# Mutating a nanobody against abasic site processing protein

Target, abasic site processing protein: MCGRYTLTVTLDELMVHFYSSLSGSVRHQPRFNISPSQTVLAVINDGVHNRIGPLKWGLIPSWSKDDKTALANARAETLKDKPAFKVPFARKRCLIPADSFFEWKKTEAGKQPMRIMLKSGKLFSMAGLYETWIAPDGQKINSCTIITTTANSLVAGIHHRMPVILSPQDEAVWLNRNIHDPEAALMPLLKPYPAEEMKAYPVPSLVGNARNDVPECIQQLAP

Starting nanobody, numbered sequentially: QLQLQESGPGLVKPSETLSLTCTVSGGSIDLDDYVWGWIRQPPGKGLEWIGHIYSFDRKLYNPSLENRVTISVDTSKNQFSLKLSSVTAADTAVYYCARGPEDGDLRDANEFDYRGQGTLVTVSS

All structures and binding outcomes described here were computed rather than measured.

## Round 1: S55R

The predicted effect of S55R on binding was strongly favorable. In the binder's CDR2 loop, serine had only grazed target M1. Arginine packed against M1, hydrogen-bonded to its backbone and formed a salt bridge with target E103, so its length and positive charge probably both helped.

Nearby, binder F56 gained packing against target W104, and binder R58 reached target P36 and A70, although binder D33 lost hydrogen bonds. S55R entered the parent sequence, the best design so far.

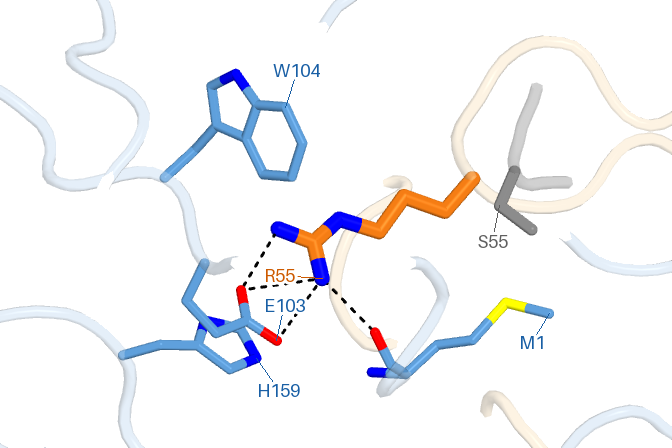
S55R, with the old side chain gray, the new one orange, and target M1, E103, W104 and H159 blue. Each close-up shows one of several predicted models, with close polar atoms joined by dashes; only those that persist from model to model count as bonds in the text.

## Round 2: P101L and E102D

Carrying P101L and E102D in CDR3, the binder was predicted to attach less firmly than the parent sequence. Leucine traded proline's faint contact with target K82 for packing against target R75. The shorter acid at 102 kept its salt bridge to R75 but no longer packed there, and binder E66 lost its salt bridge to target K68. Neither mutation could be blamed alone, and the pair was dropped.

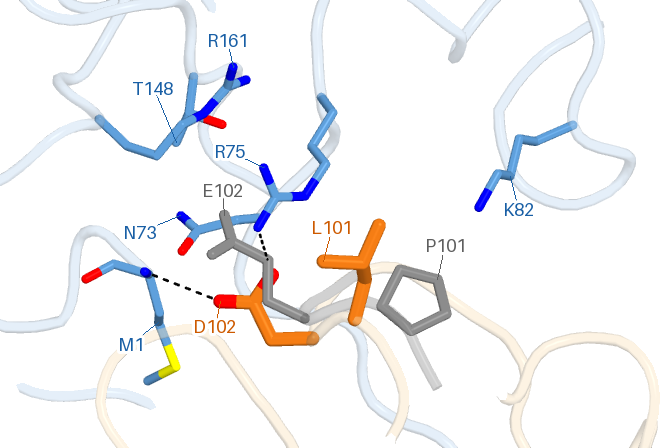
P101L and E102D, with target residues including M1, R75 and K82.

## Round 3: R107S

With R107S in CDR3, the binder was expected to bind far less avidly. Arginine had formed a salt bridge with target D66, whereas the short, neutral serine just brushed target T69. The binder also shifted on the target, suggesting that the charge pair had helped position it. R107 stayed.

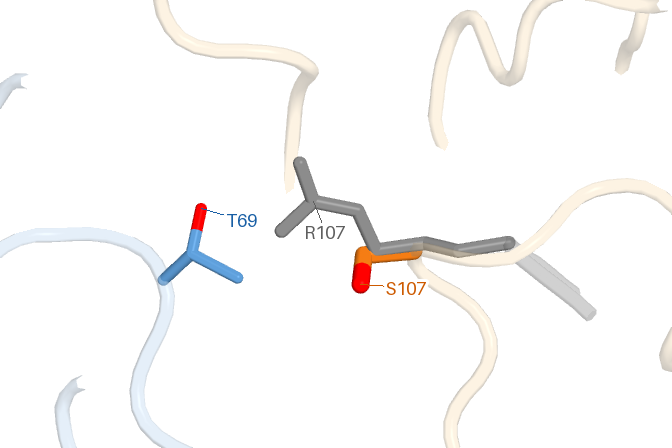
R107S beside target T69, with the old binder laid onto the new pose.

## Round 4: A109G

With A109G applied, predicted binding was reduced. Neither residue at this CDR3 position touched the target consistently, and binder D33 even gained a salt bridge to target R75, so the contacts did not explain the result. Glycine may have made the loop more flexible and costlier to order. The mutation was discarded.

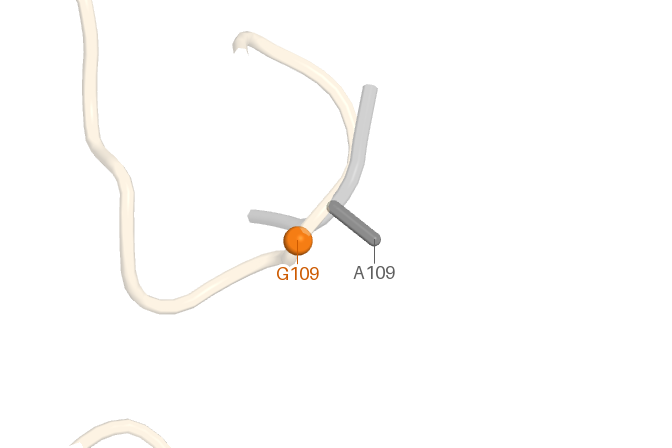
A109G, with no target residue close enough to be drawn.

## Round 5: R55Q and E102D

The computed effect of R55Q with E102D was strongly unfavorable. Neutral glutamine still lay against target M1 but lost the hydrogen bond to its backbone and the salt bridge to target E103. Binder D102 kept only the salt bridge to target R75, and the packing gained by binder F56 and R58 in round 1 disappeared. This reversal pointed toward the loss of arginine, though the round did not isolate it. The parent sequence stood.

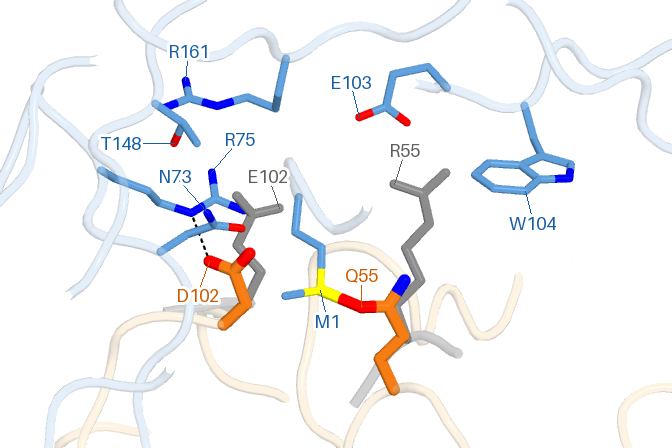
R55Q and E102D, with target residues including M1, R75, E103 and W104.

## Round 6: D32H and D103E

Carrying D32H in CDR1 and D103E in CDR3, the binder was modelled as attaching much less firmly. Histidine rested against target W104 and K111, giving up aspartate's salt bridge to K111 and its backbone hydrogen bond with target M1. At binder position 103, the longer acid paired with target R75 and R161 instead of K82 and lost the hydrogen bond to the R75 backbone. The whole binder shifted, and either mutation could have been responsible. Neither was kept.

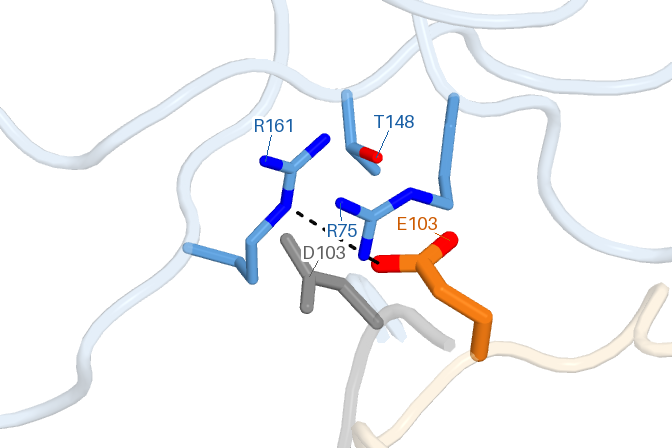
D103E near target R75, T148 and R161, with the old binder laid onto the new pose.

## Round 7: D57G and E102D

With D57G in CDR2 and E102D in CDR3, the binder was expected to bind more avidly. Position 57 made no lasting target contact before or after, while position 102 let go of target M1 and retained only its salt bridge to target R75. The binder's CDR1 contacts rearranged: D30 took over from D32 in pairing with target K111, and binder L31 settled against target K106.

E102D had already appeared in two losing pairs, so glycine may have supplied the benefit by easing the CDR2 backbone, but it was never tested alone. Both mutations joined the parent sequence.

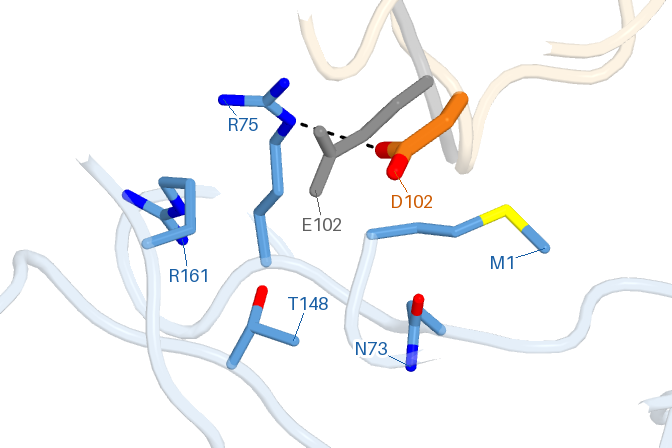
E102D, with target M1, N73, R75, T148 and R161.

## Round 8: P101A and D103E

With P101A and D103E applied, predicted binding fell sharply. Alanine, like proline, hardly reached the target. Glutamate at 103 still packed among target R75, K82 and F85, but its salt bridge moved from K82 to R75, while binder D102 lost its own bridge to R75. The extra methylene may have upset an arrangement in which each acid had a separate partner, although removing proline could also have mattered. Both were rejected.

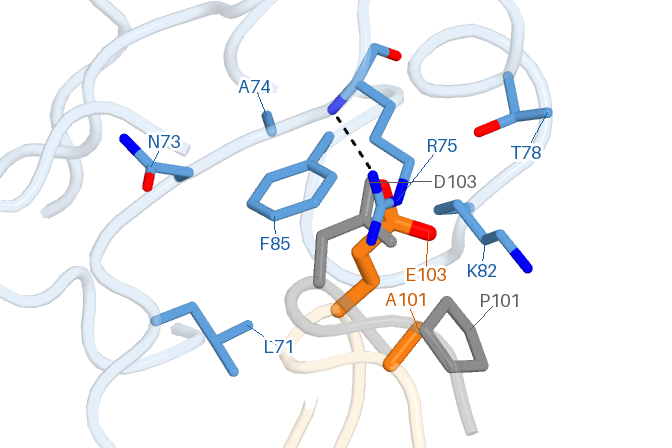
P101A and D103E, with target residues including R75, K82 and F85.

## Round 9: P101L

On its own, P101L had a strongly unfavorable predicted effect. Leucine again packed against target R75, where proline had only skimmed target K82, and binder D33 exchanged some partners. These contacts offered no clear explanation. Because proline restricts the backbone, it plausibly held CDR3 in a useful shape, which would also fit rounds 2 and 8. P101 remained.

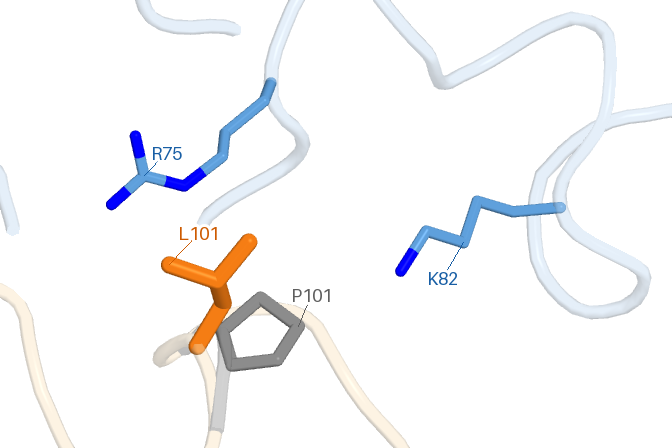
P101L, with target R75 and K82.

## Round 10: R107G

Carrying R107G, the binder was predicted to hold the target less firmly. Removing the side chain erased the salt bridge to target D66 and a hydrogen bond to target T69. Together with the serine result, this suggested that the site called for a long, positively charged residue. The parent sequence kept arginine.

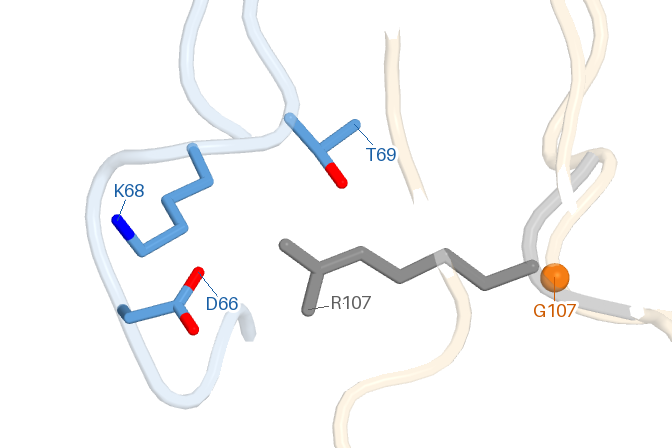
R107G, with target D66, K68 and T69.

## Round 11: Y54G and R55A

With Y54G and R55A in CDR2, the binder was expected to bind much less avidly. It could not be placed reliably on the target, so no new contacts could be read. Alanine could not supply arginine's salt bridge to target E103, and the tyrosine, despite lacking a steady target contact, may have supported the loop. The pair was set aside.

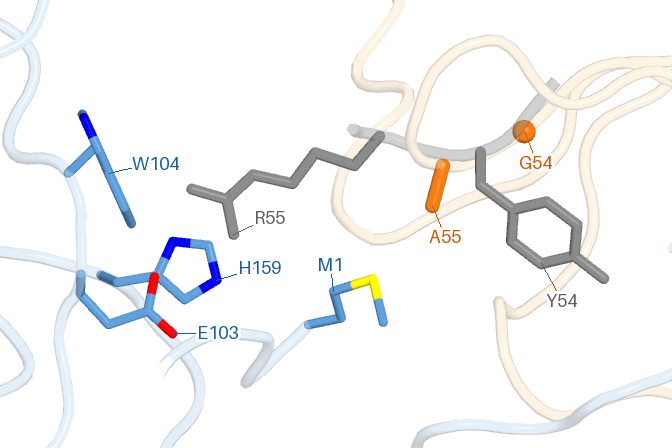
Y54G and R55A, with target M1, E103, W104 and H159.

## Round 12: D102Q and D103M

With D102Q and D103M applied, computed binding was greatly reduced, and the binder's placement was again uncertain. The aspartates had formed salt bridges with target R75 and K82, respectively. Neutralizing both probably left this basic patch without its charge partners, though their separate contributions were unknown. Both aspartates were retained.

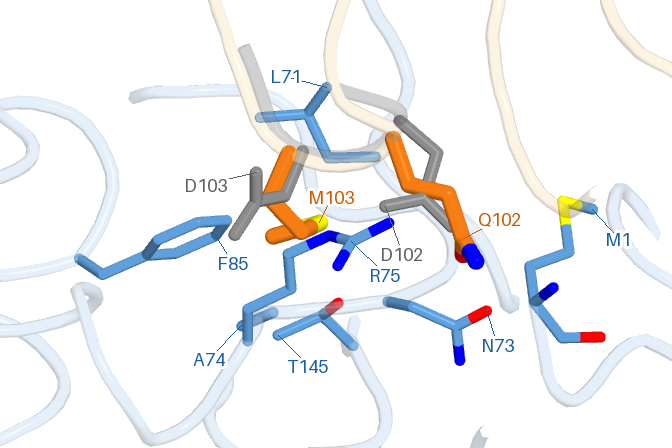
D102Q and D103M laid onto the earlier design's pose, with target residues including A74, R75 and F85.

## Round 13: D30Y

The modelled effect of D30Y in CDR1 was strongly unfavorable. Tyrosine added packing against target W104 but replaced the salt bridge to target K111 with a hydrogen bond, and binder L31 lost contact with that lysine. The added aromatic surface apparently could not repay those losses, and D30 stayed.

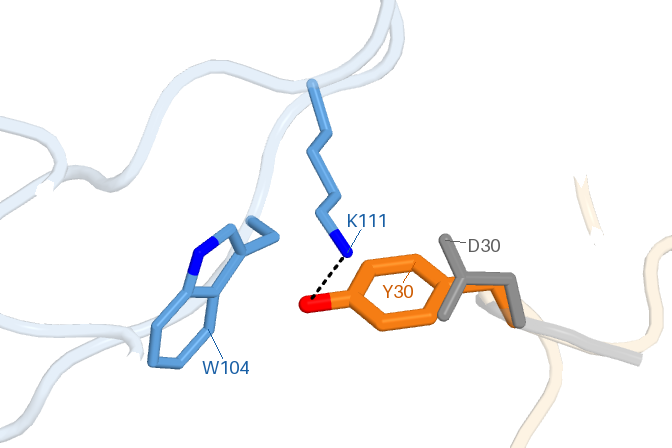
D30Y, with target W104 and K111.

## Round 14: D32Q

Carrying D32Q, the binder was predicted to attach less firmly. Glutamine packed against target H160, which aspartate had scarcely reached. Elsewhere, new hydrogen bonds appeared, but binder D30 and F56 lost packing against target K111 and M1, respectively. The contacts gave no clear cause, though a negative charge near the target's lysines may have been useful. The mutation was dropped.

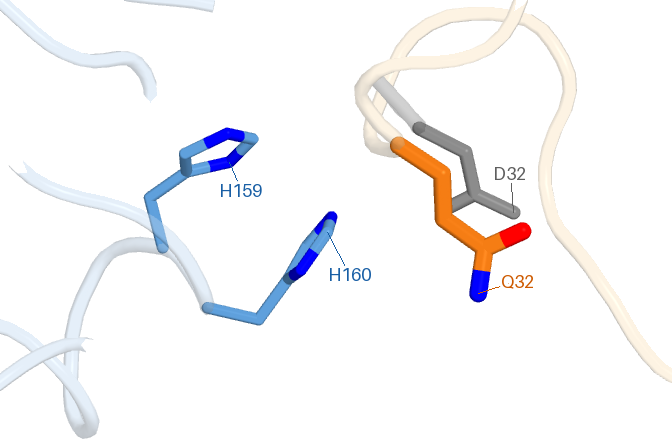
D32Q, with target H159 and H160.

## Round 15: L31P

With L31P in CDR1, the binder was expected to bind far less avidly. Leucine had lain against target K106 and K111, whereas proline made no stable contact. Lysines offer hydrocarbon stems beneath their charged tips, and proline probably both forfeited that surface and constrained the loop. L31 was kept.

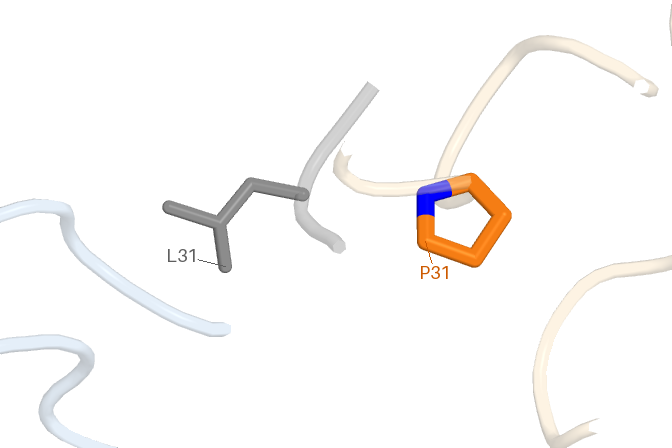
L31P, with the old binder laid onto the new pose and no target residue close enough to be drawn.

## Round 16: L60F

With L60F applied in CDR2, predicted binding was enhanced. Leucine had packed against target K68, and phenylalanine covered both K68 and A70, its broad ring apparently suiting this target loop. Binder P63 and D105 also gained contacts with that loop, although binder R107 lost a hydrogen bond to target T69. L60F was carried forward.

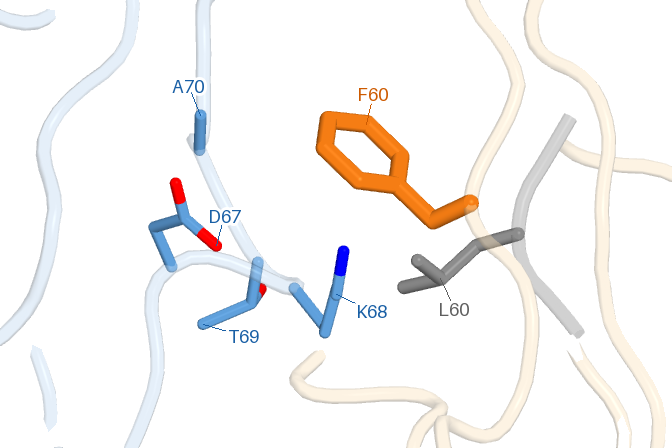
L60F, with target D67, K68, T69 and A70.

## The final design: S55R, D57G, L60F and E102D

The best design combined these four mutations and was predicted to bind far better than the starting nanobody, with a confidently modelled interface.

Final sequence: QLQLQESGPGLVKPSETLSLTCTVSGGSIDLDDYVWGWIRQPPGKGLEWIGHIYRFGRKFYNPSLENRVTISVDTSKNQFSLKLSSVTAADTAVYYCARGPDDGDLRDANEFDYRGQGTLVTVSS

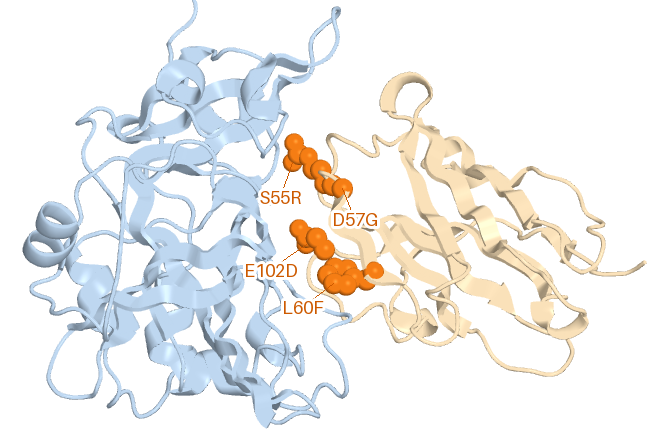
The final complex, with the target pale blue, the binder pale orange and the side chains that differ from the start as orange spheres.

## What this target wanted from a binder

The predictions favored complementary charges with suitable reach. Binder arginines at 55 and 107 met target E103 and D66, while binder aspartates at 30, 102 and 103 met target K111, R75 and K82. Hydrophobic packing accompanied these pairs, with leucine at binder position 31 against target K106 and K111, and phenylalanine at 60 against target K68 and A70. Binder D33, F56 and R58 also sat in the interface but were never mutated.

The predictions disfavored neutralizing those charge pairs or putting proline at 31, and both designs that lengthened binder D103 to glutamate fared much worse, though each carried a second mutation. They also favored keeping binder D32, P101 and A109 despite their sparse contacts, suggesting that loop shape and nearby charge mattered alongside direct contact.